# A helical minibinder against a bacterial PTS sugar transporter subunit IIB

The starting design was a 93-residue minibinder that laid its second and third helices across the loops and helices of its target, subunit IIB of a bacterial PTS sugar transporter. Every structure and effect described here was predicted, and none rests on a binding measurement.

Target: MKILLICAVGMSTSLIVKKMQEIAPEGIQIKADASSNLNEIIDGYDVVLIGPQIRFRETQIREIAKDKNIAVGLIEPIWYGRLMVKEILEYALDLGKERG

Starting design: SNAAKLLFLAALEMKRVIKANIKNLSEETIDRIIRIIQYQFERAVRLYHRLKAGDDDDDDDDKEDKYYLKLYIQILDKIILELMIKLEERAAQ

Predicted structure:
């Protein structure tokens, strides 16, 4: 399973990705991207997580993901700000199970 | 140029003012502030990515603008997150 976290500029998301990867089950790949080219960056991922600060892009991301069998979720602000990476990872894994 | 540096310094002052007054703001006002800051944040992020795509041609002024623009974005990013958390904490009470 490949998980992408989308953020504005990458610094805080890189720490989250590092901590998530440390606790992730084997075979789970987690990456961050701060690119503006959404159509290209989400290709090949199973789950896309949206940073809460860029929630204004949620509709656009969901439209792009709609025909690609990519699960999309918005990260809770408290999870993001408190580095609750276990909660974020569990959320992503659940999203990936529900796509089909 | 000085414009990107001034935006960054203004964002630092805005963060200070918001933090000092957050307890006195209604949830409706906090939500309005989030929307206002998100508009500026979106524009700044789009500009930053456009400037970053042109890295091969950078002169010293362009490098300084990218540096301060990134700092500006990081401050707005933090302000938005702190406001969103505060809003959720109040809704849970």
């Amino acid at each position: 399973m490949k998980i992408l976290l989308i953020c504005a500029v990458g610094m805080s998301t890189s720490l989250i990705v590092k901590k998530m990867q440390e606790i992730a089950p084997e075979g789970i790949q987690i990456k961050a991207d701060a690119s503006s080219n959404l159509n290209e960056i989400i290709d090949g991922y199973d789950v896309v997580l949206i940073g809460p600060q860029i929630r204004f892009r949620e509709t656009q991301i969901r439209e792009i993901a709609k025909d690609k069998n990519i699960a999309v979720g918005l990260i809770e602000p408290i999870w993001y700000g408190r580095l609750m990476v276990k909660e974020i990872l569990e959320y992503a894994l659940d999203l990936g199970k529900e796509r089909g | 140029s000085n414009a990107a540096k001034l935006l960054f310094l203004a964002a630092l002052e805005m963060k200070r003012v918001i933090k000092a007054n957050i307890k006195n703001l209604s949830e409706e006002t906090i939500d309005r502030i989030i929307r206002i800051i998100q508009y500026q944040f979106e524009r700044a992020v789009r500009l930053y990515h456009r400037l970053k795509a042109g890295d091969d041609d950078d002169d010293d002024d362009d490098k300084e603008d990218k540096y301060y623009l990134k700092l500006y974005i990081q401050i707005l990013d933090k302000i938005i997150l702190e406001l969103m958390i505060k809003l959720e904490e109040r809704a849970a009470q």

On binder helix 2, F41 sat against target A8, Q53, I54 and F56. On helix 3, D77 hydrogen-bonded to target Q53, while L81, M84 and I85 gathered around target P77. Each round made two mutations in the incumbent, the best binder design so far, and was judged against it.

## Along helices 2 and 3

Round 1 combined I73→L with I85→A, and the predicted effect was strongly negative. I73 had touched target V9, and I85 had covered target P77, I78 and R82. The variant could not be placed reliably, but alanine plausibly left that patch exposed.

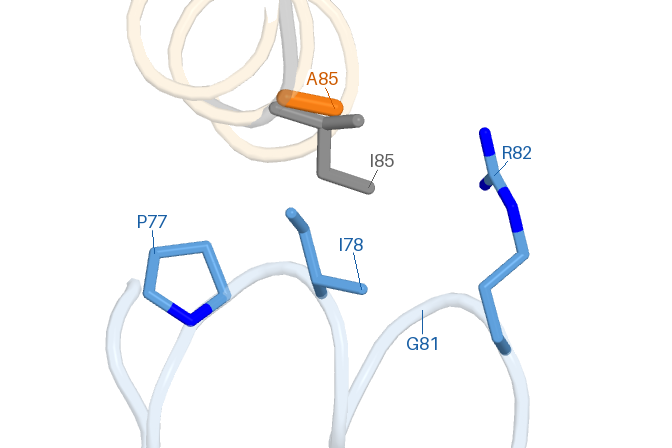
I85→A near target P77, I78 and R82, overlaid on the earlier pose, with the old side chain gray, the new one orange and target residues blue. Dashes in these pictures mark polar contacts in a single prediction; some don't hold up in repeat predictions, and the text doesn't count them.

In round 2, E42→A with L81→S came out far behind in the prediction. E42 had leaned on target F56, and L81 had nestled among target Q53, P77, Y80 and G81. No trustworthy pose emerged; both mutations removed carbon surface that could be buried.

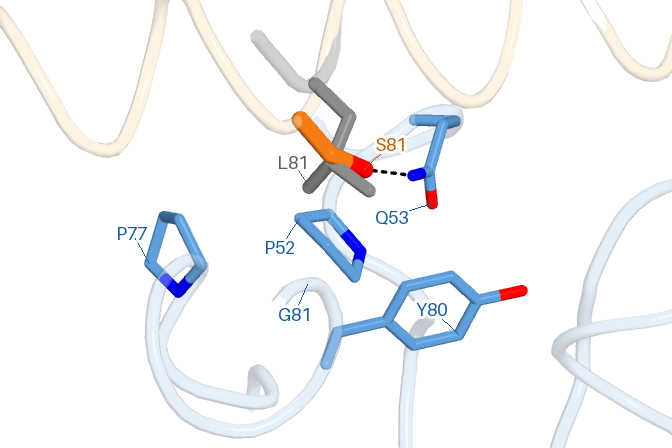
L81→S beside target Q53, P77, Y80 and G81.

Round 3 tried I73→Y and D77→E, giving a poorer predicted binder whose placement was uncertain. Both side chains grew, which may have crowded target V9 or disturbed the hydrogen bond to target Q53.

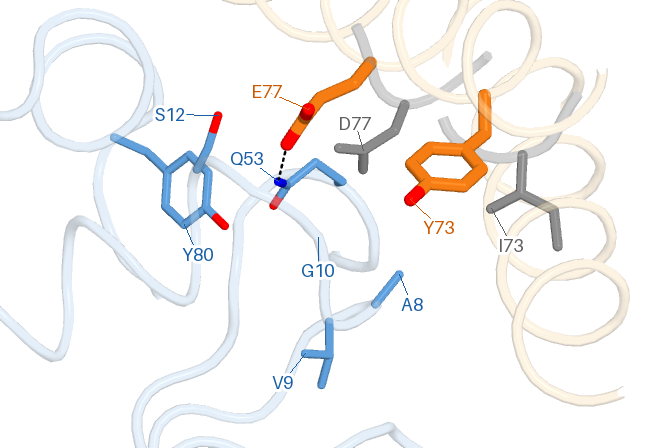
D77→E and I73→Y near target V9 and Q53.

With E42→D and H49→F, the round 4 variant was expected to be a weaker binder. H49 had hydrogen-bonded to the backbone of target A8 and A34, which phenylalanine cannot do. Without a dependable pose, the cause stayed open.

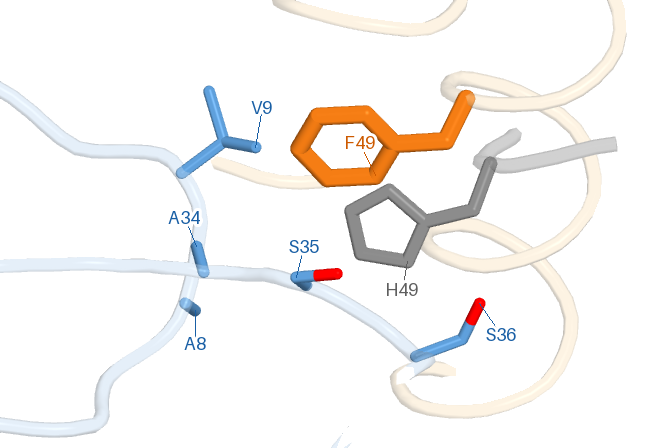
H49→F near target A8, A34 and S36.

Round 5 brought L81→Q and M84→I, with a large negative predicted effect. M84 had reached target P52, R55 and P77. The new arrangement was unresolved, but a polar amide and a shorter, branched side chain may have fitted this largely nonpolar surface poorly.

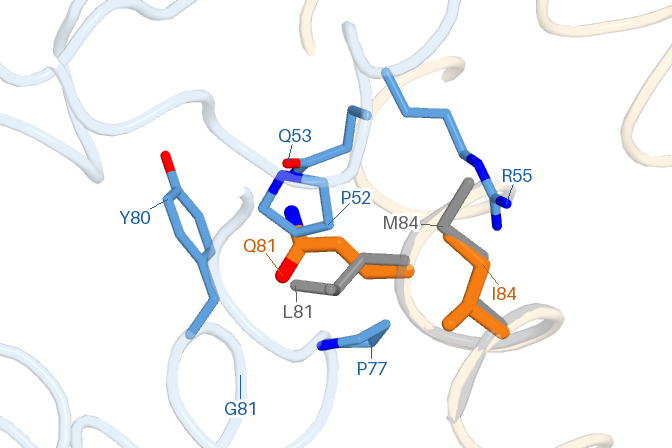
L81→Q and M84→I around target P52, Q53 and P77, overlaid on the earlier pose.

## Around target A8, Q53 and P77

In round 6, F41→Y and Q74→D came out about level in the prediction, and the incumbent stayed. Tyrosine kept target A8, Q53 and F56 but lost I54, while binder V45 gained contact with target A8. Position 74 only grazed target V9 and M11, before and after. A similar ring seemed tolerable at 41.

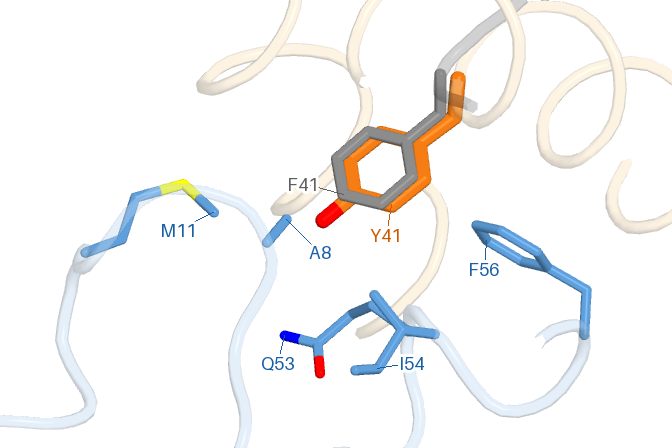
F41→Y among target A8, Q53, I54 and F56.

Round 7 paired V45→I with E88→D, producing a better predicted binder that became the incumbent. Isoleucine rested against target A8, which valine had only brushed. D88 gave up contact with target P77 and I78 and remained near the like charge of target E76, and binder H49 lost its bond to target A8. The extra carbon at 45 was the likelier benefit, though it was not tested alone.

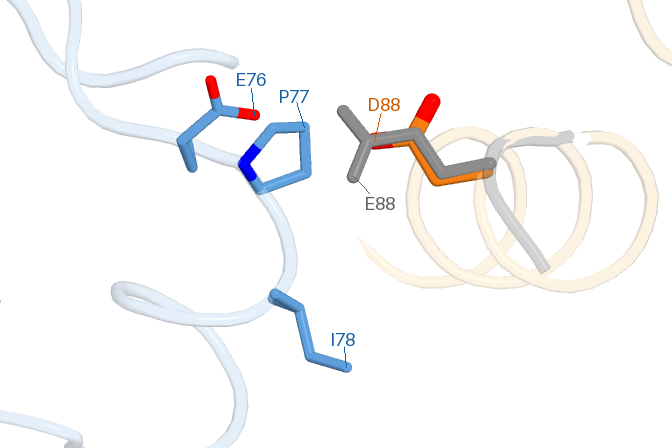
E88→D beside target E76, P77 and I78.

D77→H and M84→E, in round 8, made a much poorer predicted binder with no reliable placement. Histidine may have disrupted the bond to target Q53, and glutamate would have brought charge between target P52 and P77, where burial is probably costly.

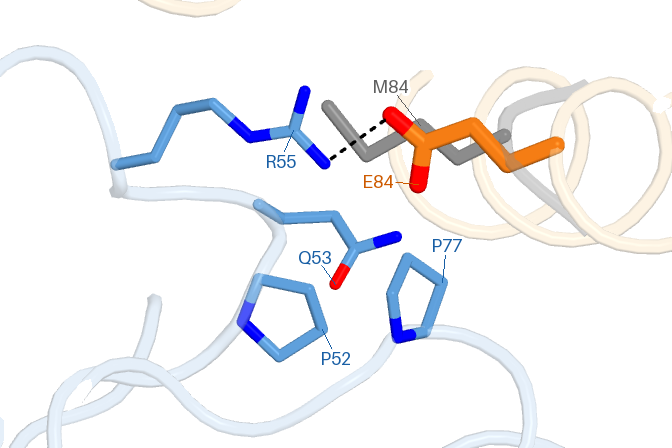
M84→E near target P52, R55 and P77.

Round 9 introduced F41→M and L81→M and fell far behind in the prediction. The pose was uncertain. Both positions flanked target Q53 and stayed hydrophobic, suggesting that shape mattered as well as greasiness.

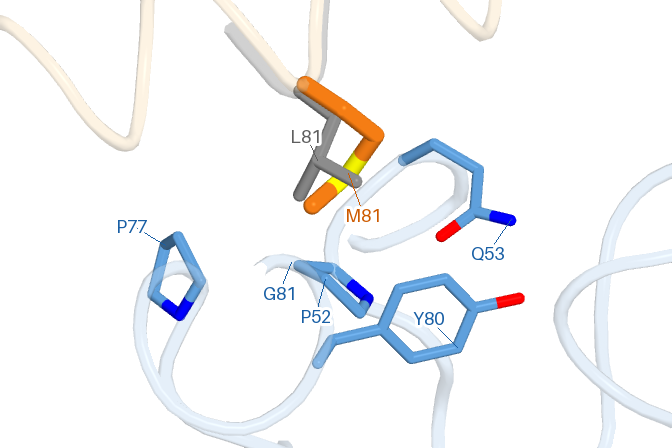
L81→M beside target Q53, P77 and Y80.

For F41→W with I85→Q in round 10, the predicted effect was again strongly negative, with no convincing pose. Tryptophan may have been too bulky between target A8 and F56, or glutamine too polar for target P77 and I78.

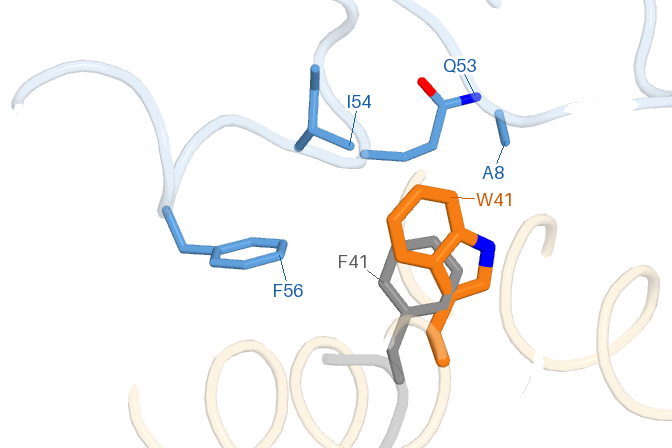
F41→W among target A8, Q53, I54 and F56.

Round 11, K70→S with D77→P, was expected to yield a much weaker binder. Serine lost the lysine's contact with target V9. Proline touched target A8 and Q53 but offered no hydrogen bond, and it tends to distort helices. Although binder Q38 gained target F56, binder F41 and L81 lost target Q53 and binder Y48 lost target V9, suggesting a wider shift.

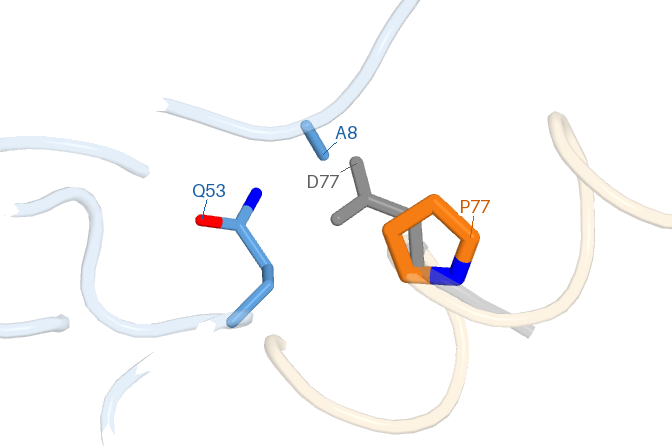
D77→P near target A8 and Q53.

Round 12 combined F41→K with D88→E and came out far behind in the prediction, with no dependable pose. Glutamate merely restored the starting residue, so suspicion fell mainly on lysine, a charged chain replacing the ring between target A8 and F56.

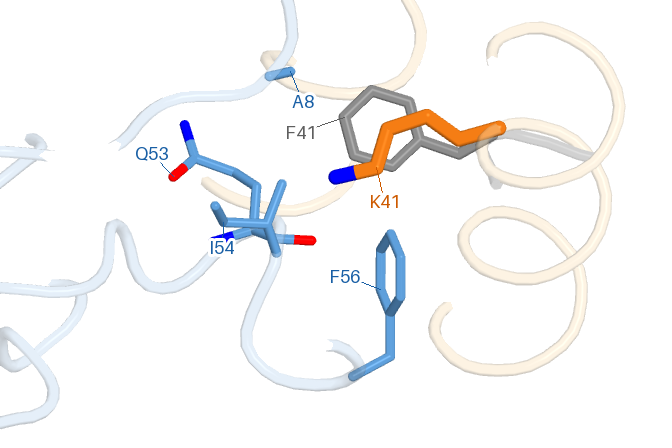
F41→K near target A8, Q53 and F56, overlaid on the earlier pose.

## The side facing target R55 and R57

In round 13, K19→E and Q38→E had a positive predicted effect, and both were carried forward. Position 19, on helix 1, made no lasting target contact in either form. Position 38 exchanged a hydrogen bond to the backbone of target Q53 for a salt bridge with target R55. That charge pairing was the more direct explanation, though an indirect contribution from E19 remained possible.

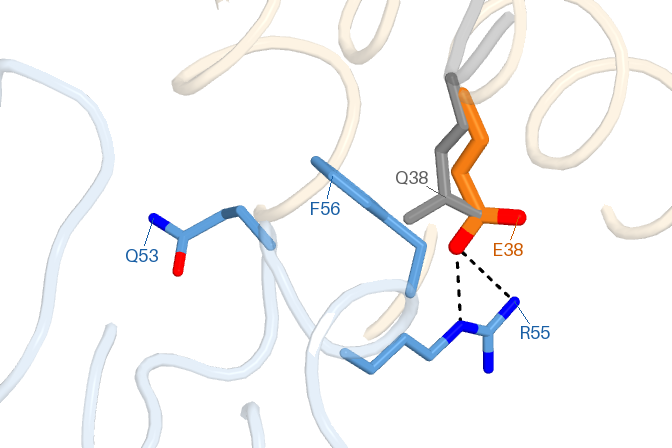
Q38→E near target Q53, R55 and F56.

Round 14 tried R35→H and E42→D, which left predicted binding essentially unchanged, and neither was kept. Histidine removed a like charge near target R55, and D42 formed a salt bridge with target R57 while still touching target F56. Binder E38 also reached target F56, but binder R46 now lay near target R57, a repulsion that may have offset the gains.

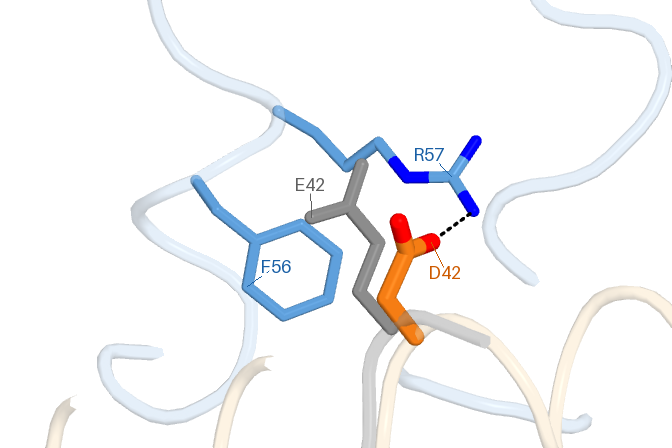
E42→D beside target F56 and R57.

E42→Q with L81→S, in round 15, gave a far poorer predicted binder. Glutamine preserved the contact with target F56, whereas serine only skimmed target Q53, P77 and G81. Binder D77 lost its bond to target Q53, binder H49 left target S36, and the salt bridge to target R82 passed from binder E89 to binder E82. The missing leucine was the likelier cause.

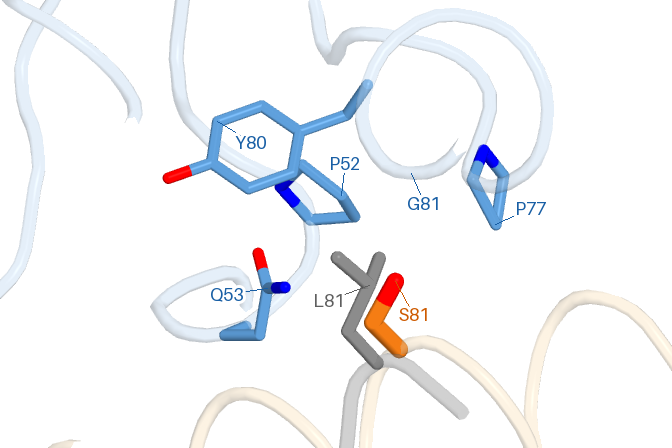
L81→S near target Q53, P77 and G81.

Round 16 made I34→D and E38→Q, and the predicted effect was large and negative. Q38 gave up the salt bridge to target R55, while D34 formed one where isoleucine had hardly reached. An acid at 34 apparently could not stand in for one at 38, or losing isoleucine had its own cost; the contacts did not settle this.

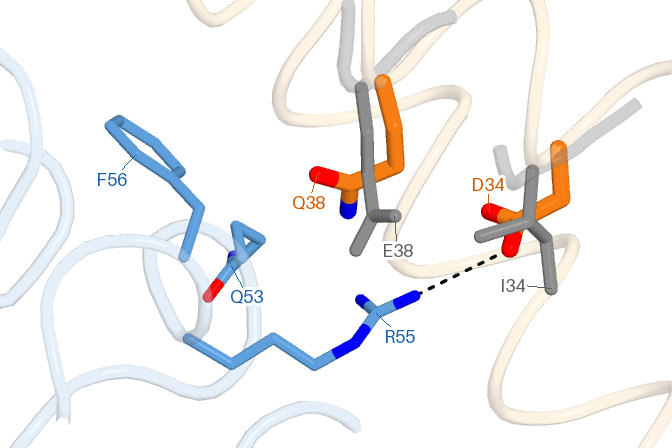
E38→Q and I34→D near target R55.

## The patches at target V9 and I78

In round 17, Y48→F and L81→T came out behind in the prediction. Phenylalanine still lay against target V9, but threonine made only glancing contact with target P77, Y80 and G81. Binder D77 gained a hydrogen bond to target Y80, and binder E82 again replaced E89 at target R82. Threonine probably underfilled the leucine's space.

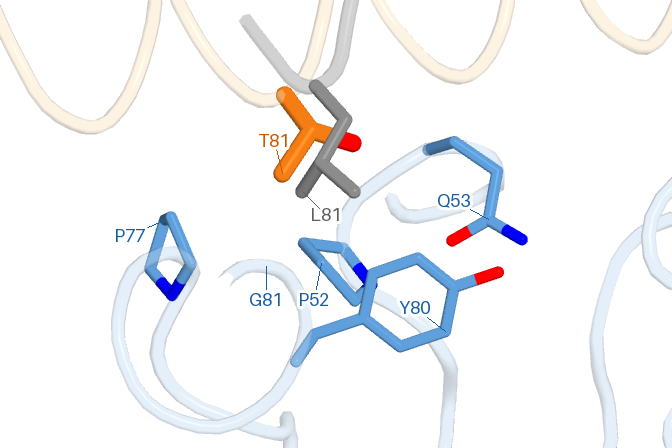
L81→T near target P77, Y80 and G81.

With H49→F and D88→Q, round 18 was expected to give a stronger binder, and it became the incumbent. Phenylalanine traded a hydrogen bond to the backbone of target A34 and contact with target S35 for a seat against target V9, A34 and S36. Glutamine removed the repulsion with target E76, hydrogen-bonded to it and to the backbone of target I78, and rested on I78. H49→F had appeared in the weaker prediction of round 4, so either its value depended on context or Q88 supplied the gain.

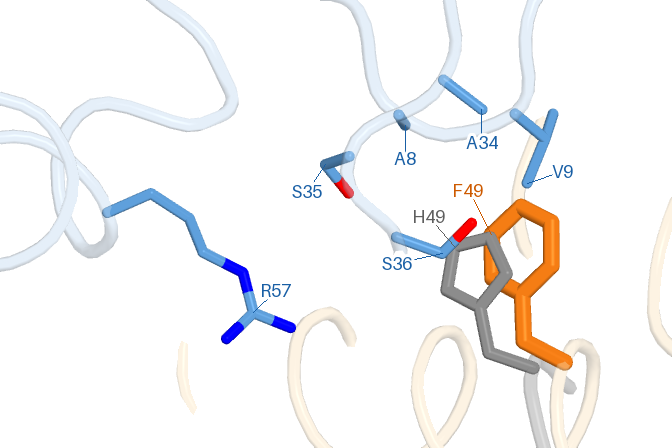
H49→F among target V9, A34 and S36.

## What this target wants from a binder

The round 18 design was the best overall, far ahead of the start in the prediction and with a confidently modelled interface. It carried K19→E, Q38→E, V45→I, H49→F and, by way of aspartate, E88→Q.

Final design: SNAAKLLFLAALEMKRVIEANIKNLSEETIDRIIRIIEYQFERAIRLYFRLKAGDDDDDDDDKEDKYYLKLYIQILDKIILELMIKLQERAAQ

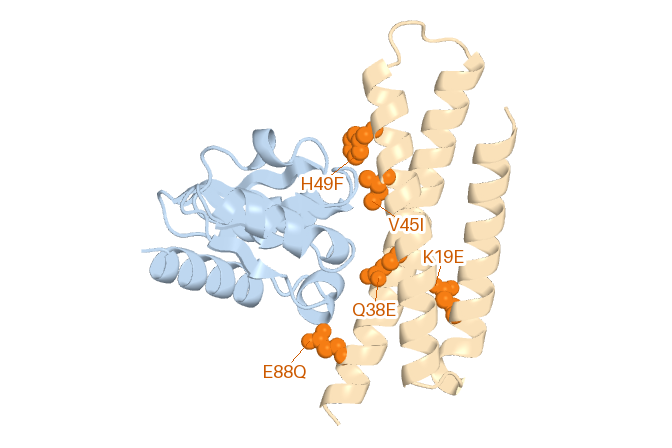
The final complex, with the target pale blue, the binder pale orange and side chains that differ from the start as orange spheres.

The predictions favored a closely fitted hydrophobic center: a phenylalanine-sized ring at binder position 41, isoleucine at 45 against target A8, and binder L81, M84 and I85 around target P77. Binder Y48, F49, K70 and I73 enclosed target V9. They also favored matched polar partners: aspartate at 77 for target Q53, glutamate at 38 for target R55, and a neutral amide at 88 for target E76 and the I78 backbone.

They disfavored variants that shrank the central side chains, made them polar or charged, or replaced D77. Every variant lacking L81 fell behind, even with methionine there, and an added salt bridge did not guarantee a gain. Because mutations came in pairs, each of these preferences remained an inference.